The surface that this binder covered was a largely helical, oily stretch of a non-specific serine/threonine protein kinase from Plasmodium. Leucines, isoleucines, a methionine and several aromatic rings lined it, with serines and charged residues scattered alongside.

The target sequence: MSNIDTLINESFSAVDKNADGFISSIELVYALRCIGISPDSEYIYSEEYKVYSITEYSKIAKKHLGNSTPKEKVIESLKVLDKKDTGKLSVDILVFLVRTMSDILVEGDYQEFKKYIDPKNEEFISIPELADKILS

The starting design, a 72-residue minibinder: MSFQKIRIKVGKLSLEAEYDKGDYDPKNQLDYALEELKKRGISSTKIIFAQLIFNLDIPELREEALKIVFGN

Co-folded model of the target and the binder:
Amino acid sequence: MSNIDTLINESFSAVDKNADGFISSIELVYALRCIGISPDSEYIYSEEYKVYSITEYSKIAKKHLGNSTPKEKVIESLKVLDKKDTGKLSVDILVFLVRTMSDILVEGDYQEFKKYIDPKNEEFISIPELADKILS
Amino acid sequence: MSFQKIRIKVGKLSLEAEYDKGDYDPKNQLDYALEELKKRGISSTKIIFAQLIFNLDIPELREEALKIVFGN
């Protein structure tokens, strides 16, 4: 059982006073706070008649604890530039963008950047590969 | 004068930038933060990575970036 799964089970048990395997929306908020999550409770609270099983609670808790890895966050940022959803970005467009939006570096810096992200001069880089290089 | 913080992590680099809320162009504020990274000896490639993510994550800069990439 993972450390996260242990926290989920313990917090659910702590608020499931009836031990019937279901918790209310209010109990859900308390359970999340027991494991250090401060949810935007207003959207959860608006469904106050809904009950949640351990499975539903686990899904919500994992979403808040870390449903996005750093790589997934970087990928989502980069996808803004990939309107056609090809999974790739043009290296020349990336260089043009960063050169245009800032004045603090010189042309040699941008050529070094270009060579770093595209050492084989393929003119395109996959979004997951670029995310790996950003995070390395 | 009030300041906002922009926080981002690029690889192992955690960086914060402050800018004056409401009085400054976010582009100029980002340039100031990137210049501070340059003064700290951060490599130009890492500075460019930070800039790219900020350009895409900050709404005003994202709109500018999309105009630059997709035209008009």

Every structure and outcome here was computed, and no affinity was measured.

At the outset, the binder's third helix laid Ile48, Phe49 and Leu52 against target residues including Val98, Phe113 and Leu78. Its fourth helix covered the target's Leu81, Leu97 and Met101, its second reached the loop around Ile104, and its first met Ile134. Each candidate was made from the running best and compared with it.

## Candidate 1

We began on the third helix, with p.Phe49Tyr and p.Ile53Leu. Phe49 lay among the target's Phe113, Tyr116, Ile117, Lys133 and Ile134, and Ile53 also touched Ile134. If both mutations were applied, the prediction ran, binding would go down.

Tyr49 kept the same neighbours, while Leu53 added the target's Val74 and a backbone hydrogen bond to Arg33. Burying a hydroxyl among oily side chains may have been costly, though either mutation could have been responsible.

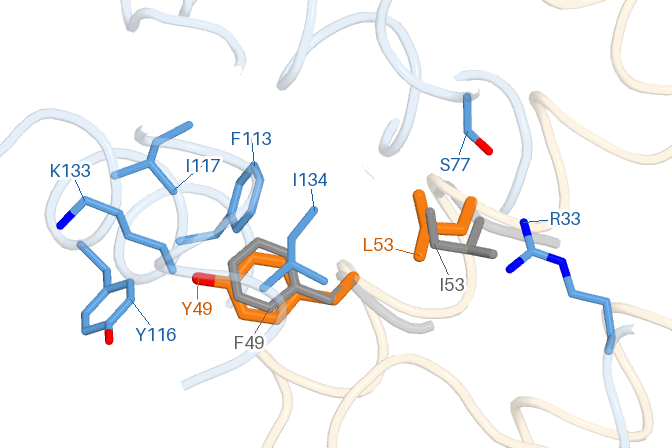
Here are p.Phe49Tyr and p.Ile53Leu, old side chains gray and new ones orange, with target residues including Arg33, Phe113 and Ile134 in blue. In every panel, a dashed line is a polar contact in that particular model; only those that persist from model to model count as bonds in the text.

## Candidate 2

Next came p.Thr45Tyr, at a third-helix threonine that rested on the target's Tyr116. For this mutation, the computed call was weakened binding relative to the running best.

The new ring reached the target's Phe113 too, but other contacts rearranged: the binder's Gln51 left target Val98, and its Leu34 left target Ile104. In this pose, accommodating the ring perhaps cost more than it returned.

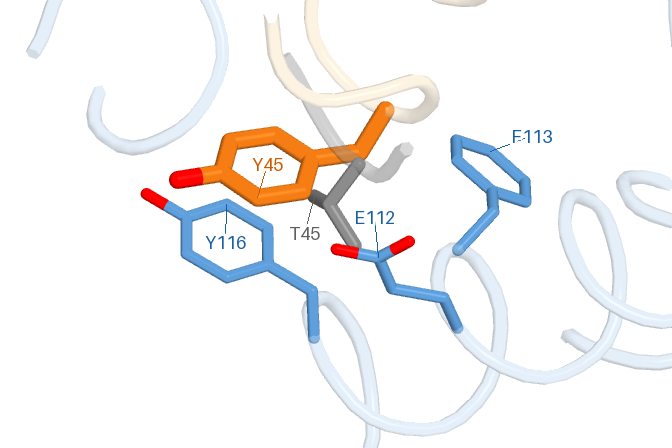
This is p.Thr45Tyr beside the target's Glu112, Phe113 and Tyr116.

## Candidate 3

Here p.Asn55Ala, on the third helix, accompanied p.Ala65Ile, on the fourth. Both old residues touched the target's Met101, and Ala65 also met Leu97. Predicted binding after these mutations deteriorated.

Ile65 kept both partners, but Ala55 only grazed Met101. The pose shifted, and the binder's Leu61 and Glu64 lost that methionine, suggesting that the pair had disturbed the fit around it.

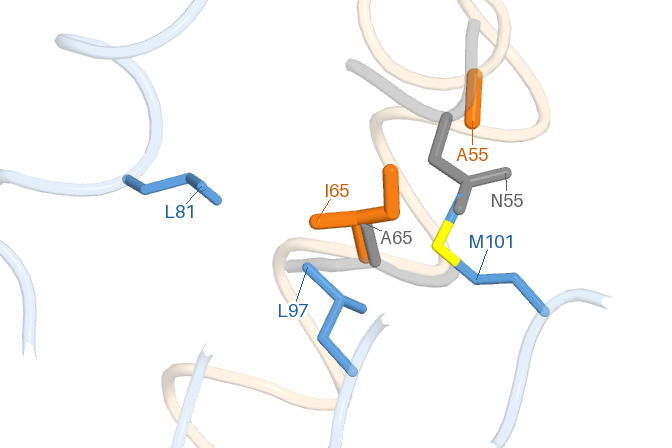
The mutations p.Asn55Ala and p.Ala65Ile appear with the target's Leu81, Leu97 and Met101.

## Candidate 4

With p.Arg62Lys, we changed a fourth-helix arginine that leaned on the target's Val80. Carrying lysine, the binder was predicted to bind less well than the running best.

Both the positive charge and the Val80 contact survived, so the contacts did not explain the loss.

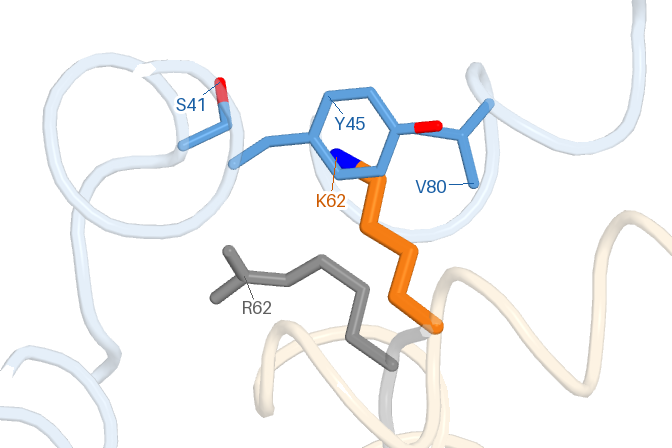
Around p.Arg62Lys are the target's Ser41, Tyr45 and Val80.

## Candidate 5

The mutations p.Ile47Val and p.Asp57Pro both fell in the third helix. Ile47 brushed the target's Ile104 and Leu105, and Asp57 hydrogen-bonded to its Ser77. If these were applied, binding was expected to fall sharply.

The binder could not be placed reliably, leaving no new contacts to read. Proline lacks an amide hydrogen and restricts the backbone, which made it the likelier culprit, although it was not tested alone.

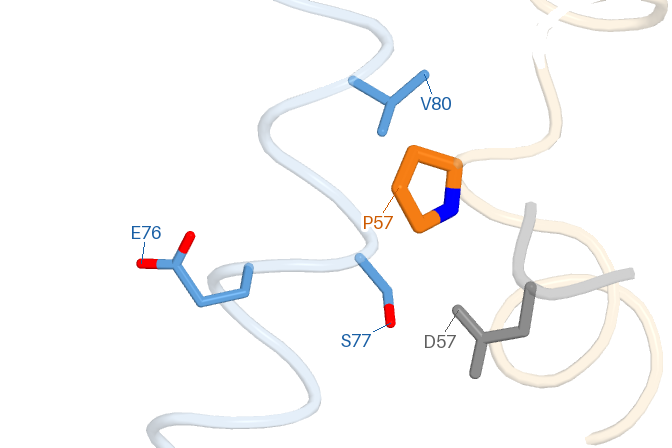
Laid onto the earlier pose, p.Asp57Pro is shown near the target's Glu76, Ser77 and Val80.

## Candidate 6

On the same helix came p.Phe49Asn and p.Gln51Trp. Phe49 occupied the pocket by the target's Phe113, while Gln51 lay against target Val98 and hydrogen-bonded to its backbone. The computed call was greatly weakened binding.

Asn49 retained only the target's Ile134. Trp51 spread over Leu97, Val98, Met101 and Ser102 of the target, but the binder's Leu52 lost Leu94 and Val98. A small polar residue probably left the pocket underfilled, and tryptophan may also have crowded its neighbour.

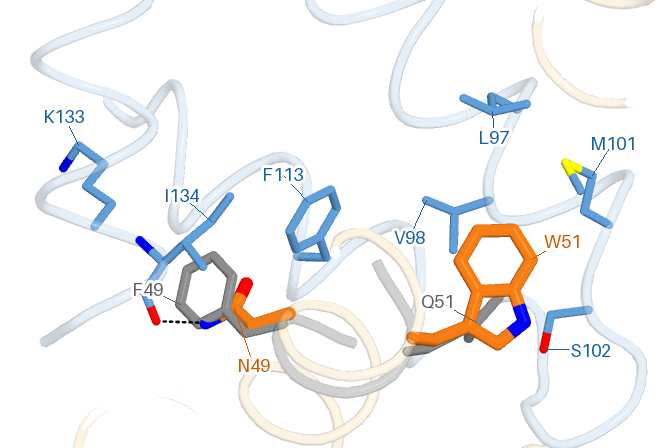
Here p.Phe49Asn and p.Gln51Trp appear among target residues including Val98, Met101, Phe113 and Ile134.

## Candidate 7

This candidate combined p.Lys9Arg and p.Phe70Tyr. Lys9, on the first helix, had no lasting partner, and Phe70, on the fourth, rested on the target's Leu81 and Lys83. Modelled binding of the target deteriorated.

Arg9 skimmed the target's Cys34, and Tyr70 added hydrogen bonds to the backbones of Leu81 and Lys83. Meanwhile, the binder's Gln51 and Leu52 lost target Val98 and Leu94, respectively. New hydrogen bonds must repay the cost of displacing water, and these perhaps could not also offset the lost packing.

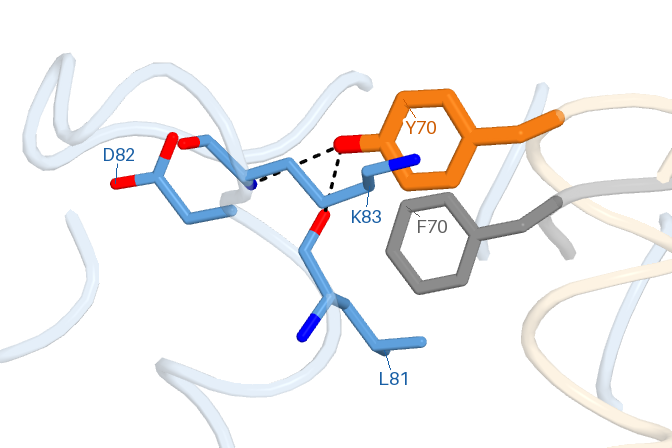
This view shows p.Phe70Tyr with the target's Leu81, Asp82 and Lys83.

## Candidate 8

Then came p.Arg40Met and p.Asp57Glu. Arg40, on the second helix, made no consistent contact, whereas Asp57 bonded to the target's Ser77. Carrying both, the binder was impaired in predicted binding.

Met40 found no partner, and Glu57 kept the hydrogen bond. However, the pose moved, taking the binder's Leu61 and Glu64 off target Met101. The longer acid may have needed a different spacing, though its effect was not isolated.

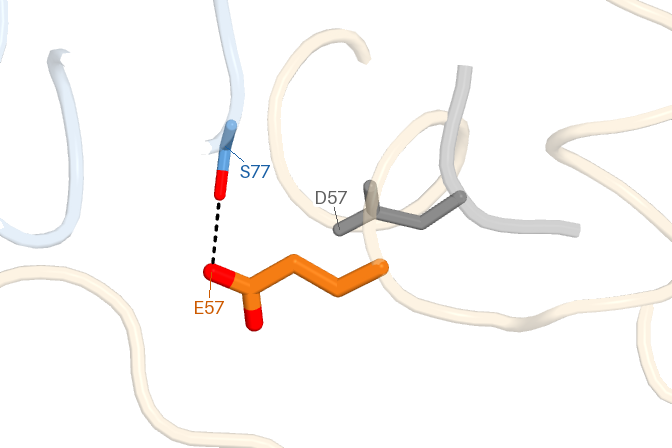
The mutation p.Asp57Glu is drawn beside the target's Ser77.

## Candidate 9

In p.Phe49Val and p.Leu61Tyr, we replaced the ring beside the target's Phe113 and a fourth-helix leucine touching its Met101. If both were applied, binding was predicted to drop steeply.

The pose shifted, Val49 reached only target Ile134, and Tyr61 hardly met Met101. Valine was oily yet lost the same contacts as asparagine, suggesting that this pocket needed reach as well as hydrophobicity.

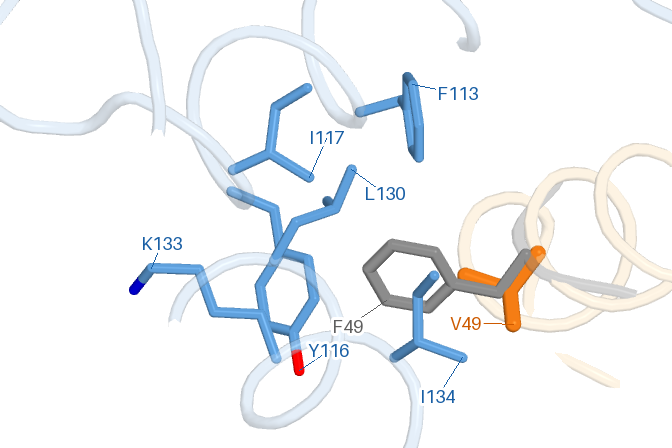
Around p.Phe49Val are target residues including Phe113, Tyr116, Ile117 and Ile134.

## Candidate 10

On the second helix, p.Glu35Arg reversed the charge of a residue that just grazed the target's Ile104. The computed call was binding essentially unchanged from the running best, and the mutation was not kept.

Arg35 formed a salt bridge with the target's Asp103 and lay against Ile104, while the binder's Ser44 lost its bond to target Glu112. Gains and losses may have cancelled, and salt bridges often add little where water competes.

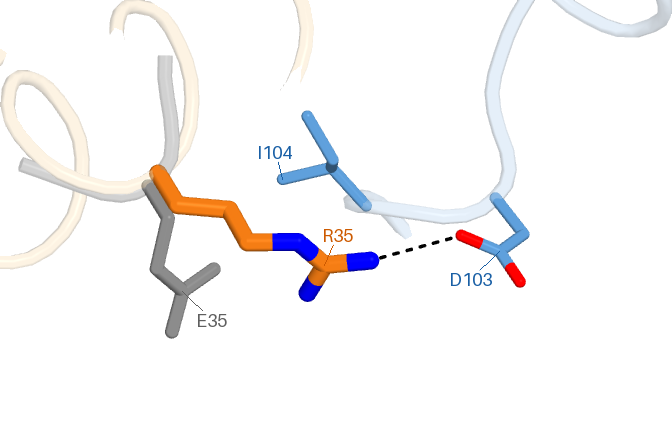
This is p.Glu35Arg with the target's Asp103 and Ile104.

## Candidate 11

A turn further along, p.Lys38Met replaced a lysine that hydrogen-bonded to the backbone of the target's Ile104. Predicted binding after this mutation deteriorated.

Met38 settled against the target's Ile104 and Leu105, but its side chain could not donate that bond. Contacts elsewhere changed too; still, this loop seemed to prefer a polar partner.

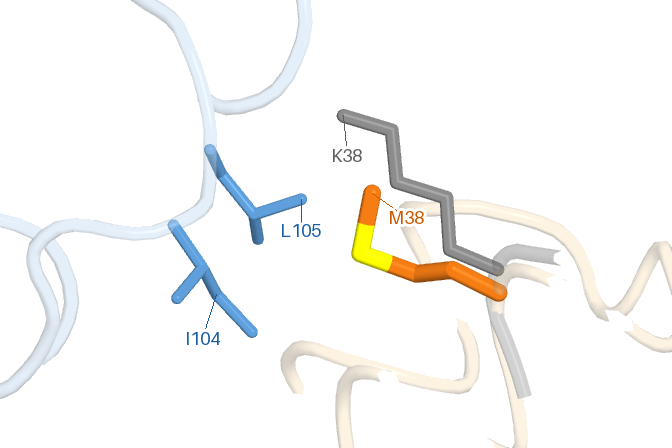
Here p.Lys38Met appears beside the target's Ile104 and Leu105.

## Candidate 12

The next pair was p.Lys12Arg and p.Phe49Trp. Lys12, on the first helix, brushed the target's Leu135, and Phe49 sat in its pocket by target Phe113. Carrying these, the binder was severely impaired in modelled binding.

Arg12 remained marginal. Trp49 kept most of the pocket, trading target Lys133 for Leu130, but the binder's Ser44 and Gln51 lost hydrogen bonds to target Glu112 and Val98. The larger ring plausibly unsettled the third helix.

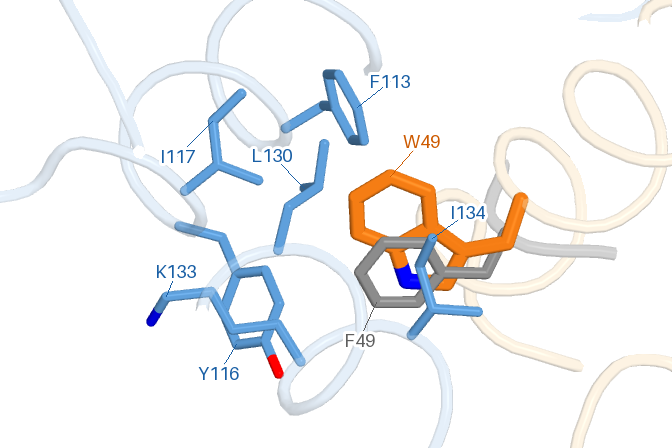
The mutation p.Phe49Trp is shown among target residues including Phe113, Tyr116, Leu130 and Ile134.

## Candidate 13

With p.Glu64Leu, we changed a fourth-helix glutamate lying against the target's Met101. If leucine took its place, binding was expected to go down.

Leu64 still touched Met101, and the contacts offered no explanation. An oily partner alone did not guarantee a benefit from an oily replacement.

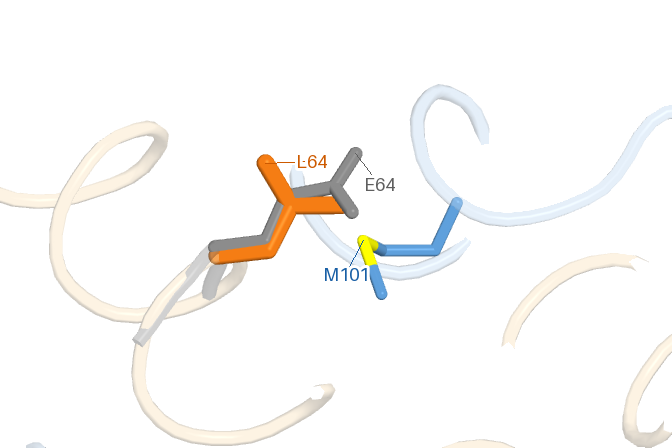
This view shows p.Glu64Leu and the target's Met101.

## Candidate 14

Early in the third helix, p.Ser44Asn altered a serine that hydrogen-bonded to the target's Asp109 and Glu112. The computed call was weakened binding, so the starting design remained the running best.

Asn44 kept Asp109 and touched target Leu105, but the Glu112 bond disappeared and the pose shifted. The compact hydroxyl probably fitted these acids better than the longer amide.

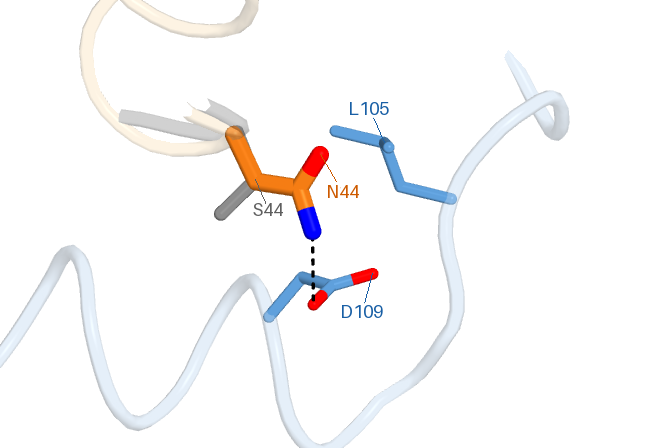
Beside p.Ser44Asn are the target's Leu105 and Asp109.

## Candidate 15

On the first helix, p.Gly11Ala added a methyl group where the binder's backbone hydrogen-bonded to that of target Ile134. Predicted binding after this mutation improved greatly, and the candidate became the running best.

The pose changed, with Ala11 now against the target's Tyr30. The binder's Phe3 took up target Ile134 and Leu135, and its Gln4 reached target Leu7, although the fourth helix lost some packing. Alanine favors a helix more than glycine does, and it may have steadied this one while steering it into a new placement.

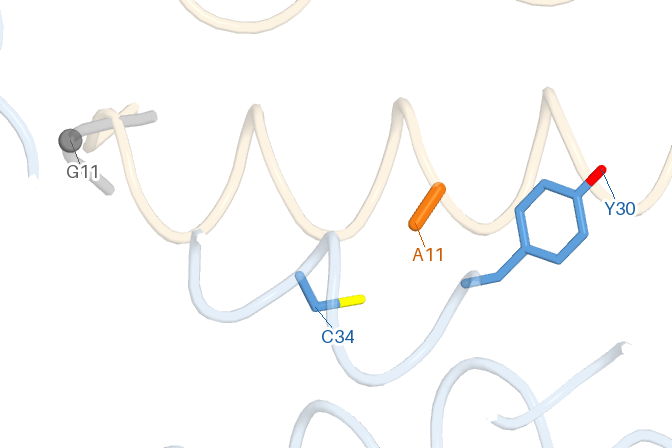
Here p.Gly11Ala is drawn with the target's Tyr30 and Cys34.

## Candidate 16

With Ala11 carried forward, p.Thr45Tyr came up again, the threonine still resting on the target's Tyr116. Carrying it, the binder was about unchanged in predicted binding, and threonine stayed.

Tyr45 simply kept the Tyr116 contact. A mutation that had been unfavorable earlier was now tolerated, suggesting that its cost depended on the surrounding pose.

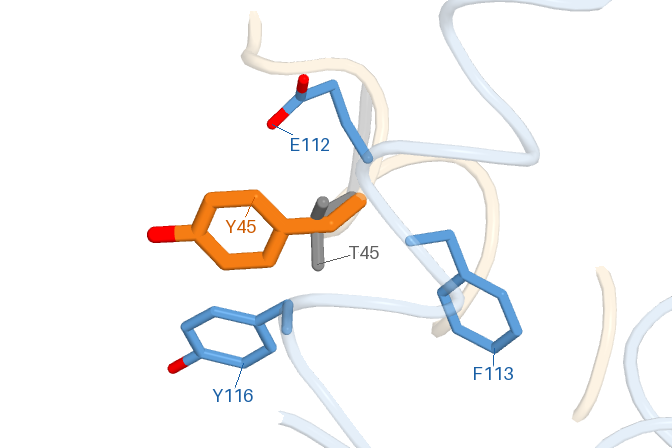
The target's Glu112, Phe113 and Tyr116 are shown with p.Thr45Tyr.

## Candidate 17

Here p.Lys12Arg joined p.Leu52Val. Lys12 now touched the target's Ala14, and Leu52, on the third helix, nestled against its Leu78, Leu94 and Val98. If both were applied, binding was predicted to stay roughly flat, and neither was retained.

Arg12 added a hydrogen bond to the backbone of Ala14, while the shorter Val52 scarcely reached the leucine's partners. A gain may have masked a loss, or both may have mattered little.

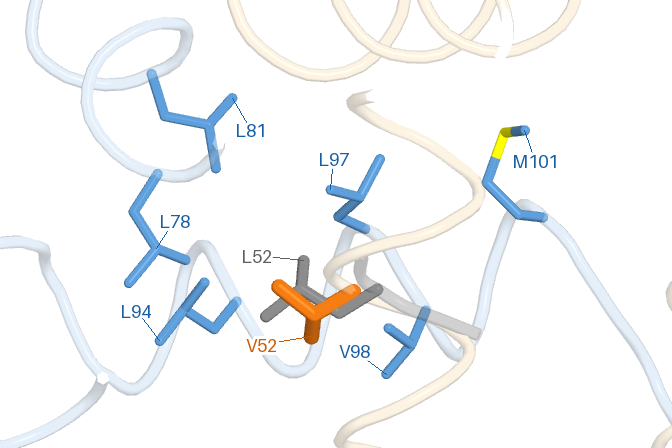
This is p.Leu52Val among target residues including Leu78, Leu94 and Val98.

## Candidate 18

The mutation p.Phe70Lys exchanged the fourth-helix ring on the target's Leu81 and Lys83 for a flexible, charged chain. The computed call was comparable binding, and the running best stood.

Lys70 only skimmed target Lys83, while the binder's Tyr24 gained a hydrogen bond to target Arg33. The ring appeared dispensable in this pose, perhaps because other contacts compensated.

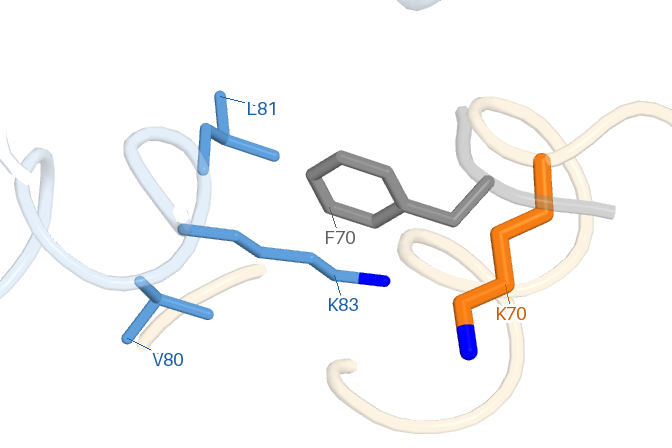
Around p.Phe70Lys are the target's Val80, Leu81 and Lys83.

## Candidate 19

Back on the third helix came p.Phe54Gln and p.Asp57Leu. Phe54 grazed the target's Arg33, while Asp57 hydrogen-bonded to target Ser77 and, through its backbone, Ser38. Predicted binding after these mutations improved, and both entered the running best.

Gln54 still only brushed Arg33. Leu57 gave up Ser77, kept the Ser38 bond and settled against the target's Arg33, Gly36, Ile37 and Ser38. The binder's Leu61 and Glu64 also regained target Met101. Leucine's broader packing offered a plausible reason, but the credit belonged to the pair.

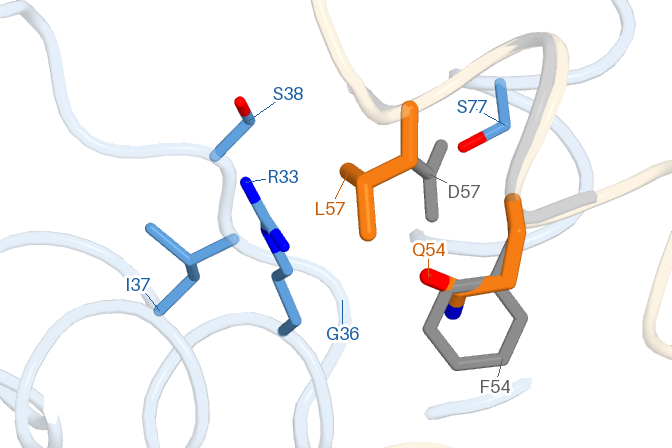
The mutations p.Phe54Gln and p.Asp57Leu appear with the target's Arg33, Gly36, Ile37, Ser38 and Ser77.

## The design and its target

The overall best carried p.Gly11Ala, p.Phe54Gln and p.Asp57Leu, and was predicted to bind far better than the start.

Its sequence: MSFQKIRIKVAKLSLEAEYDKGDYDPKNQLDYALEELKKRGISSTKIIFAQLIQNLLIPELREEALKIVFGN

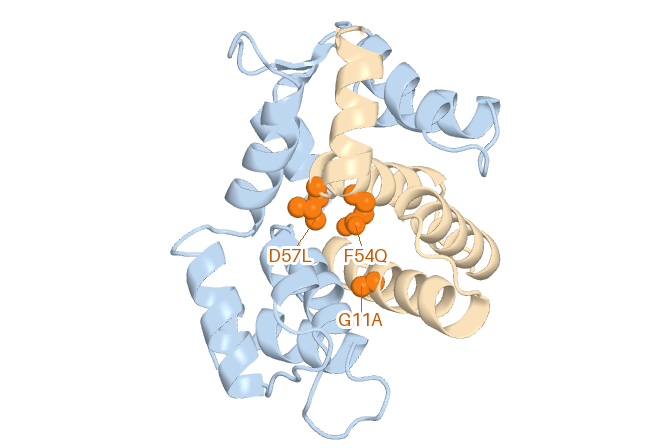
The whole complex shows the target in pale blue and the binder in pale orange, with the side chains from p.Gly11Ala, p.Phe54Gln and p.Asp57Leu as orange spheres.

So what did this target want? The predictions favored an oily core, built from the binder's Ile48, Phe49, Leu52, Ile53 and Leu56, with its Ala65, Ile68 and Val69 covering the patch around target Leu97. Phenylalanine seemed best suited to binder position 49: every smaller, larger or more polar replacement fared worse, although each came with another mutation.

They also favored alanine at binder position 11, with the first helix lying along target Tyr30, and, in that pose, leucine at 57 together with glutamine at 54. Around the core, they preferred the binder's own hydrogen-bond donors, a small Ser44 for the target's acids and Lys38 for its loop backbone.

The binder changes to avoid, by these predictions, included lysine at 62, leucine at 64, probably proline at 57, and the paired reshaping of 55 and 65 around target Met101. An extra salt bridge or a bigger ring was not enough by itself, and the largest predicted gain came from a single methyl group that changed how a helix met the target.